A surface crowded with charges is an awkward place to bind. This site on ribonuclease HII, from an unclassified Campylobacter, mixes lysines, arginines and acidic residues with glycine-rich loops. All those polar groups are comfortable in water, and a binder has to compensate for each one it buries.

The target sequence: MIGIDEAGRGAFAGPLVLAACKLKININELNDSKKLSAKKRENLYEIIKQNSDYLVVFVDNEYIDLNGIRAAYQKALGEIIEHFEKDELLFDGNTDYGMGIKTLINADEIEPCVMAASILAKVSRDNFMANLDDNLYDYKSHKGYGTKTHIEAIKIHGLSLLHRRSFCAKYSR

The starting design, a 75-residue minibinder: MVDLEVLEVEDHGDYLAVYVRMKNGKKGVAILAKNYDPKKGKYRYKYEHAQDSVSEEYTDEEIMEAFEEYEKKLN

Every structure and outcome here was computed by a prediction model, with nothing measured at the bench. Each variant was compared with the parent sequence, the best design up to that point.

## Variant 1: V29R

V29R was predicted to bind far worse. The binder's V29, on its third strand, had rested against target T147, and with arginine there the model found no reliable arrangement of the complex. A long, charged side chain probably fitted poorly where a compact, nonpolar one had sat.

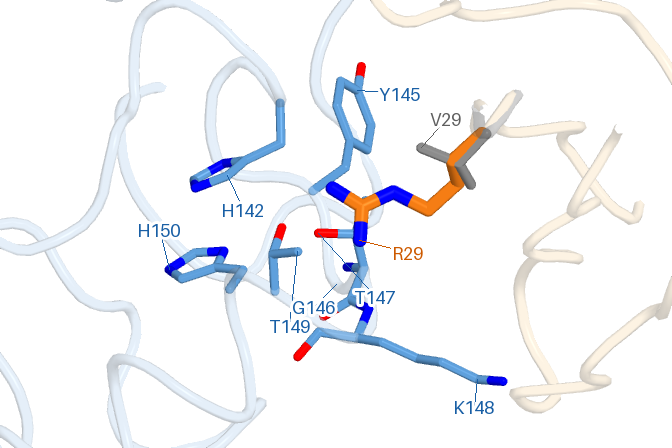
V29R overlaid on the parent's pose near target T147 and K148, with the old side chain gray, the new one orange and target residues blue. These views use one predicted model apiece and draw its polar contacts as dashes; a bond that most other predictions lack is treated as absent in the text.

## Variant 2: Y36L and E48L

Combining Y36L with E48L gave much worse predicted binding and an uncertain pose. Binder Y36 had only grazed target N94, but E48, on the fourth strand, had hydrogen-bonded to target Y145 and the backbone of G8. Leucine's side chain cannot do that, which makes E48L the likelier cause.

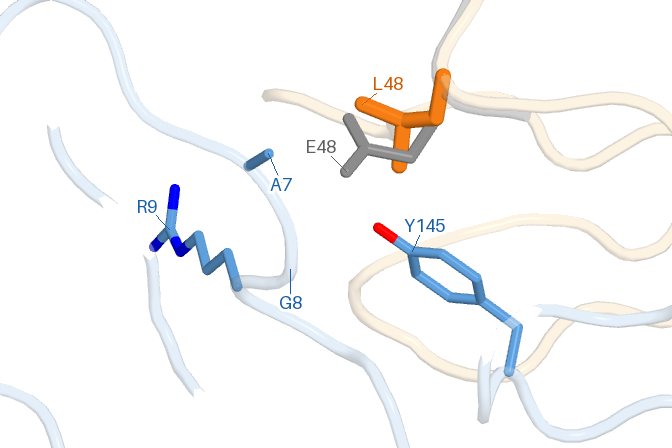
E48L beside target A7, G8, R9 and Y145.

## Variant 3: K34A

K34A left predicted binding about the same. Neither lysine nor alanine at this third-strand position kept up contact with the target, so the side chain seemed dispensable. The parent sequence was retained.

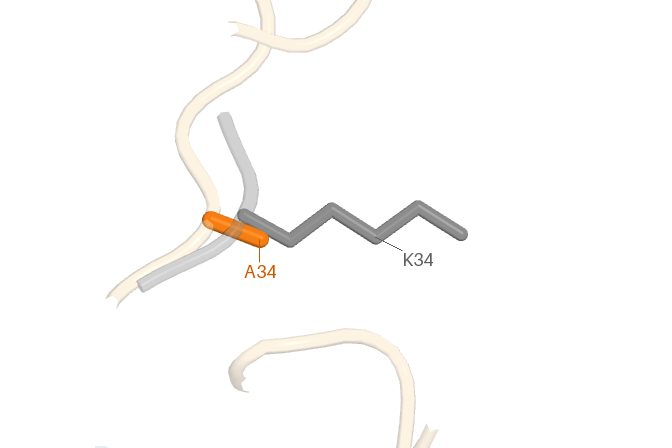
K34A in the binder, with no target residue near enough to draw.

## Variant 4: E8S and E48K

With E8S and E48K, the design was predicted to bind far worse, and no dependable pose emerged. Serine gave up the charge behind binder E8's salt bridge to target K148. Lysine put a positive hydrogen-bond donor where E48 had offered acceptors to the target's G8 backbone. Either could have been responsible.

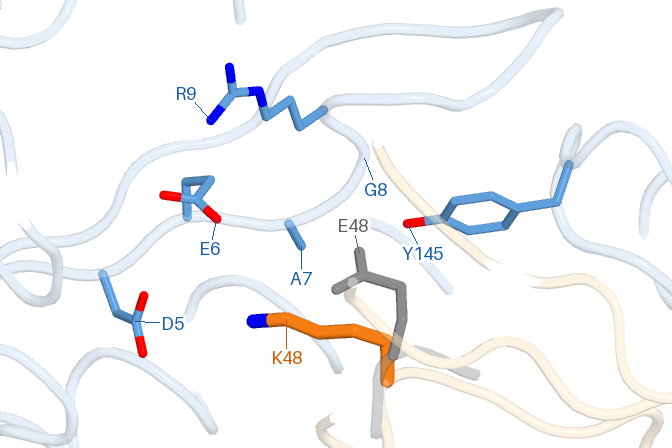
E48K among target D5, E6, G8, R9 and Y145.

## Variant 5: I31P and Y47R

I31P plus Y47R was also predicted to bind much worse, leaving the placement in doubt. Binder I31 had leaned on target Y145, and binder Y47 on target R41. Proline may have disrupted the third strand, while the new arginine may have repelled the target's own.

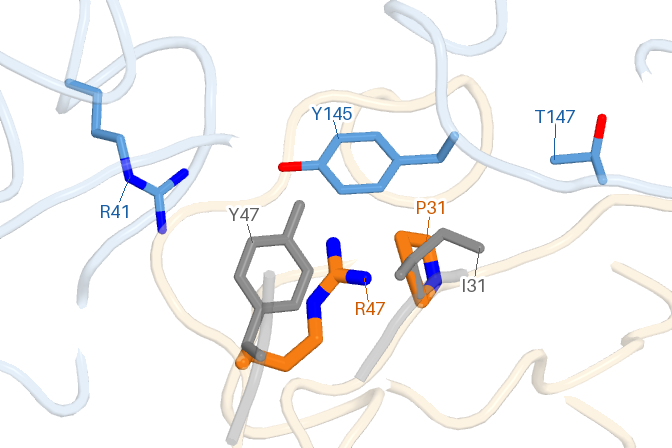
I31P and Y47R overlaid on the parent's pose, with target R41, Y145 and T147.

## Variant 6: E10Q and Y19F

E10Q and Y19F together made predicted binding far worse. Both binder residues had lain against target K148, with E10 pairing with its charge and Y19 hydrogen-bonding to its backbone. The model could no longer place the binder reliably. Since the mutations preserved shape, the missing charge, the missing hydroxyl or both probably mattered.

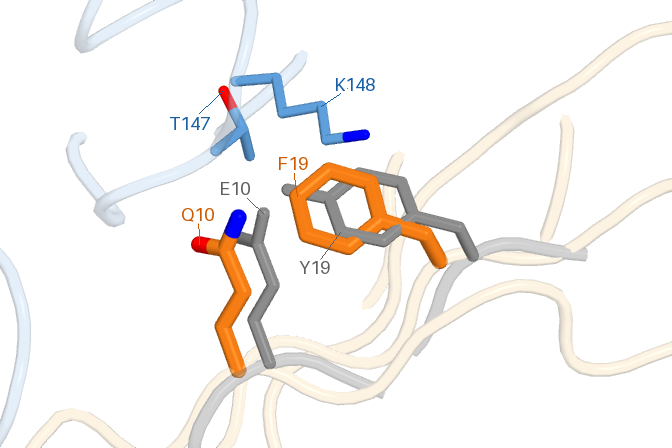
E10Q and Y19F near target T147 and K148.

## Variant 7: Y47D and H49S

The variant carrying Y47D and H49S was predicted to bind worse. Binder D47 only brushed target R41, despite their opposite charges. Binder S49 lost the histidine's hydrogen bonds to target K122 and the S141 backbone, and its packing against K143 and Y145. The shorter side chains apparently lacked reach, and gains elsewhere, including a salt bridge from binder D14 to target R9, did not compensate.

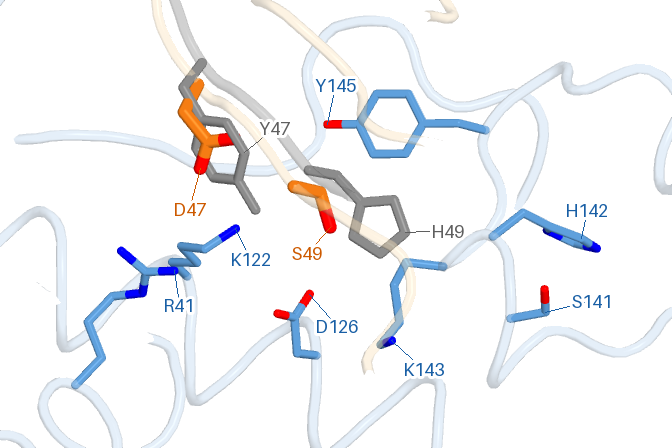
Y47D and H49S with target R41, K122, S141, K143 and Y145.

## Variant 8: K46H and S55Y

Predicted binding was far worse for K46H with S55Y, and the pose was unresolved. Binder K46 had formed salt bridges to target D92 and D108, a job that suits the shorter, mostly neutral histidine poorly. Tyrosine also added bulk to the binder's first helix, where S55 had just skimmed target A38.

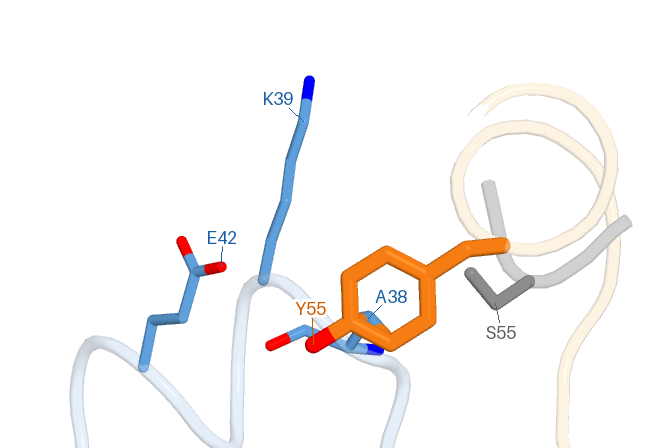
S55Y near target A38, K39 and E42.

## Variant 9: E8D and E10N

E8D and E10N yielded a design predicted to bind much worse, with no trustworthy pose. The binder's first-strand glutamates had each paired with target K148. Aspartate kept the charge on a shorter arm, while asparagine was both shorter and neutral, so this lysine may demand reach as well as charge.

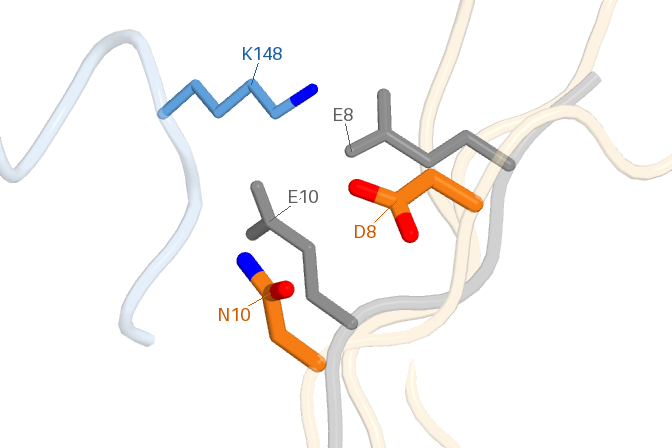
E8D and E10N beside target K148.

## Variant 10: A17V

A17V was predicted to bind better. On the binder's second strand, alanine had hardly reached target G146, whereas valine settled against T147. Binder Y15 also gained contact with target Y145. Valine suits strands and probably filled a small gap, outweighing the loss of hydrogen bonds from binder E48 and H49 to target K122 and a salt bridge from binder D52 to target K143. This became the parent sequence.

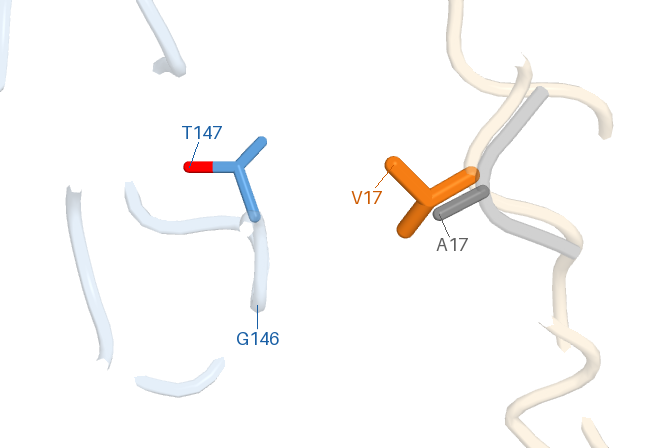
A17V next to target G146 and T147.

## Variant 11: K46R and S55L

Adding K46R and S55L made predicted binding worse. Binder R46 kept the salt bridge to target D108 but lost the one to D92. Binder L55 made fuller contact with target A38, yet binder D60 came away from target L36. The bulkier pair may have nudged the binder's helices out of position.

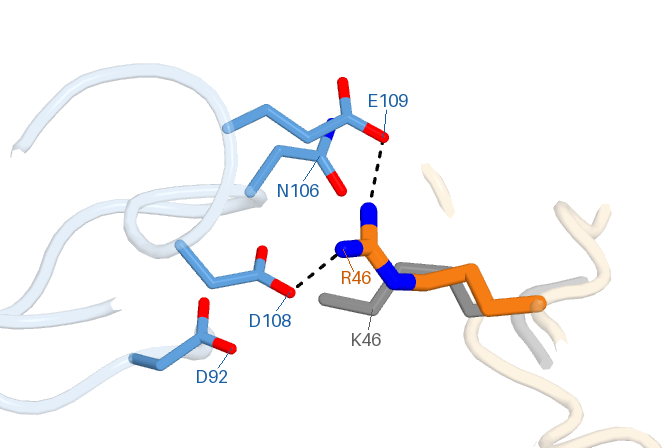
R46, from the K46R mutation, near target D92, N106, D108 and E109.

## Variant 12: H12K and R44Y

H12K with R44Y was predicted to bind better. At binder loop position 12, lysine gave up the histidine's hydrogen bond to the target's G146 backbone and made only glancing contacts. At position 44, arginine had scarcely met target N106 and E109, but tyrosine lay against I105, as binder D37 now did too.

Binder K46 traded target D92 for N106 and E109, and binder E10 lost its salt bridge to target K148. Covering the nonpolar isoleucine plausibly drove the gain, though neither mutation was tested alone. Both were carried forward.

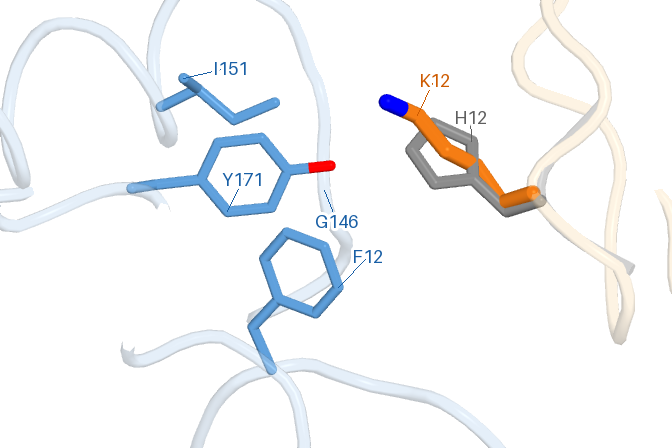
H12K near target F12, G146, I151 and Y171.

## Variant 13: K46R and D60A

When K46R was paired with D60A, the design was predicted to bind far worse and had no settled pose. Binder K46 had been engaging target N106, D108 and E109. Binder D60, on the second helix, had contacted target L36 and formed a salt bridge to R41, which alanine cannot do. That loss may explain the steeper fall than in variant 11, although the parents differed.

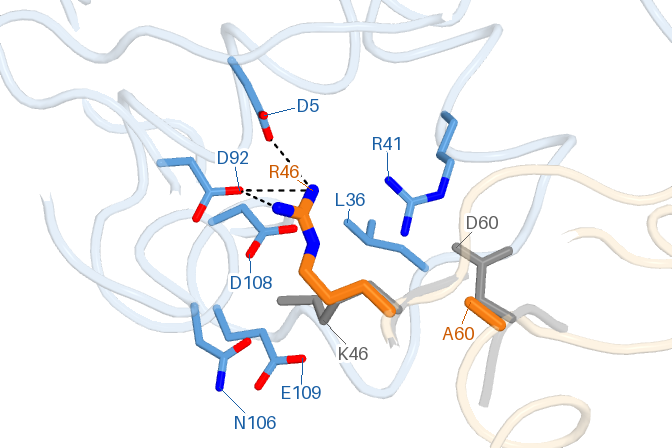
K46R and D60A with target L36, R41, N106, D108 and E109.

## Variant 14: V17L and H49S

The V17L and H49S variant was predicted to bind worse. Binder L17 still met target T147. Binder S49 found a hydrogen bond to target D126, but abandoned the histidine's contacts with S141, H142 and K143. Binder D60 also slipped off target L36. As in variant 7, serine seemed a poor substitute for the ring, though leucine's extra bulk could have contributed.

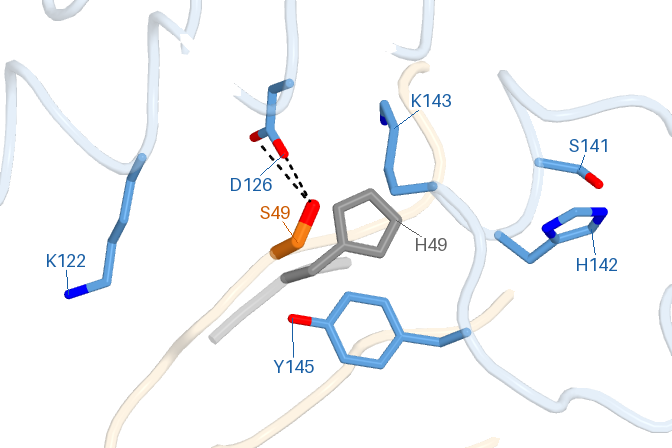
H49S amid target D126, S141, H142 and K143.

## Variant 15: Y19N and K46S

Y19N alongside K46S led to much worse predicted binding. Neither new side chain maintained contact: binder position 19 let go of target K148, and position 46 of N106, D108 and E109. Binder V17 and V29 also left target T147. Small polar residues were probably too short for these roles, and serine offered the acidic patch no charge.

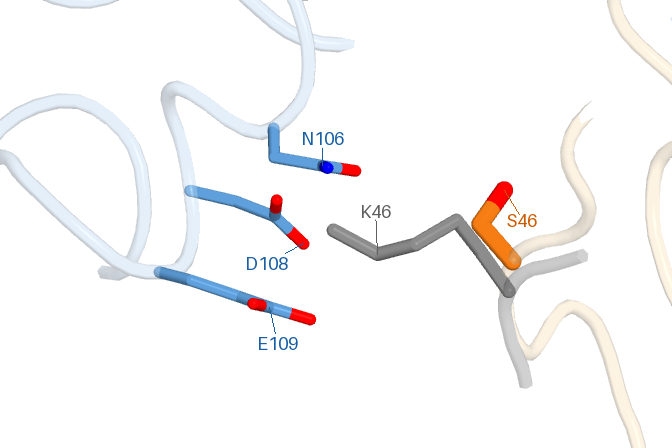
K46S near target N106, D108 and E109.

## Variant 16: Y44F and E61L

Y44F and E61L were predicted to bind about as well as the parent sequence, which stayed in place. Binder F44 still covered target I105, and binder L61 lay along target K34 as the glutamate had. These contacts seemed to depend on packing, with little need for the hydroxyl or the charge.

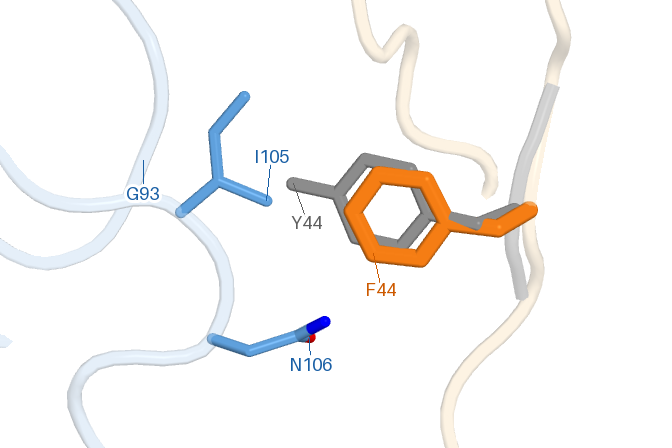
Y44F with target G93, I105 and N106.

## Variant 17: D11N and Q51E

With D11N and Q51E, the design was predicted to bind better. Binder position 11 made no lasting contact before or after. In a binder loop, Q51 had been at the fringe of target S141, and E51 hydrogen-bonded to it. Binder H49 regained its bond to target K122, while V29 lost touch with target T147. Glutamate's stronger acceptor is a plausible explanation, though D11N may have helped indirectly. Both joined the parent sequence.

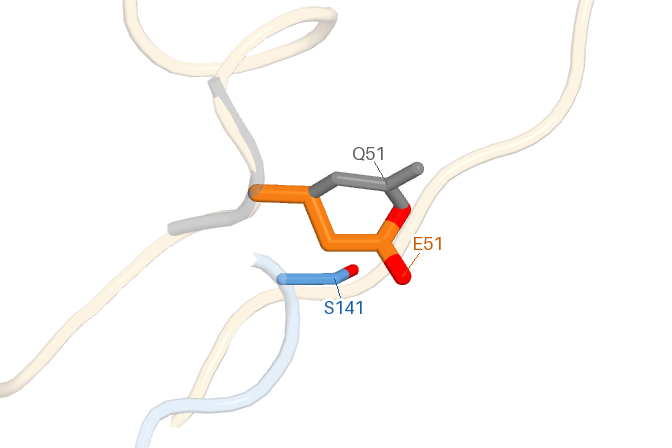
Q51E beside target S141.

## Variant 18: K34R and D60E

K34R combined with D60E was predicted to bind worse. Binder position 34 kept the backbone hydrogen bond it now made to target R9. Binder E60 preserved the salt bridge to target R41, but its backbone bond and packing moved from target L36 to K34. That target lysine also ended up near binder K46, suggesting that the longer acid had shifted the fit and brought like charges together.

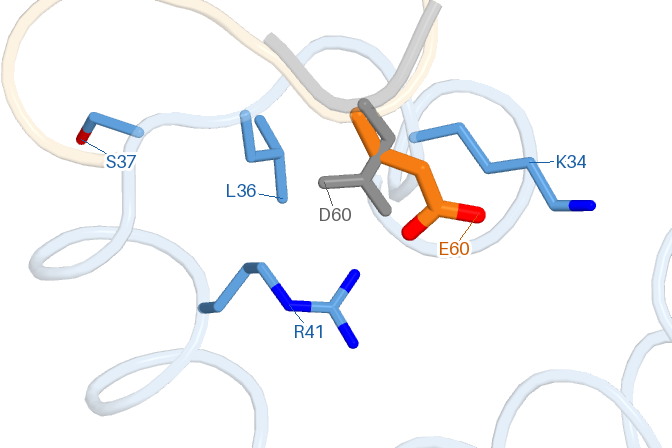
D60E with target K34, L36, S37 and R41.

## What this target wants

The best design was variant 17, carrying D11N, H12K, A17V, R44Y and Q51E. It was predicted to bind far better than the starting design, with a confidently modelled interface.

Its sequence: MVDLEVLEVENKGDYLVVYVRMKNGKKGVAILAKNYDPKKGKYYYKYEHAEDSVSEEYTDEEIMEAFEEYEKKLN

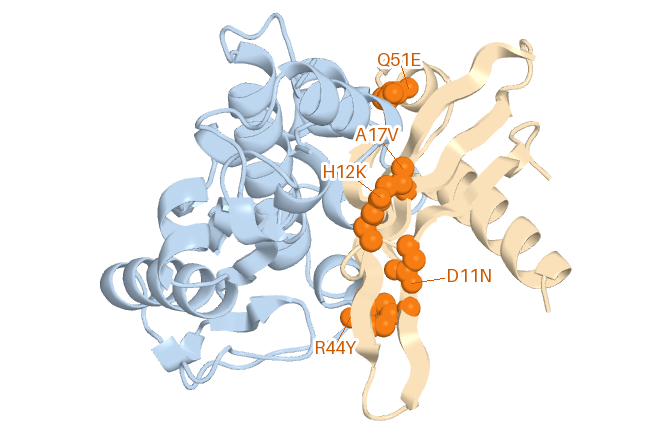
The final complex, with the target pale blue, the binder pale orange and the side chains changed from the start as orange spheres.

The predictions favored a polar framework with closely fitted packing. On the binder, that meant glutamates at 8 and 10 and tyrosine at 19 around target K148, and lysine at 46 facing target D108 and E109. It also meant glutamate at 48 for target G8 and Y145, histidine at 49 against target S141 to K143, and aspartate at 60 for target L36 and R41. These preferences came from paired mutations, so their individual weights remain uncertain.

The clearest single gain was valine at binder position 17, against target T147. An aromatic ring at 44 over target I105 and glutamate at 51 beside target S141 also accompanied better predicted binding, while binder positions 34 and 61 looked tolerant.

The predictions argued against arginine at binder position 29 and, less directly, against proline at 31 or shortening and neutralizing the polar anchors. Even swaps that kept the charge, such as K46R and D60E, appeared only in variants predicted to bind worse, so side-chain length and shape deserve as much care as charge.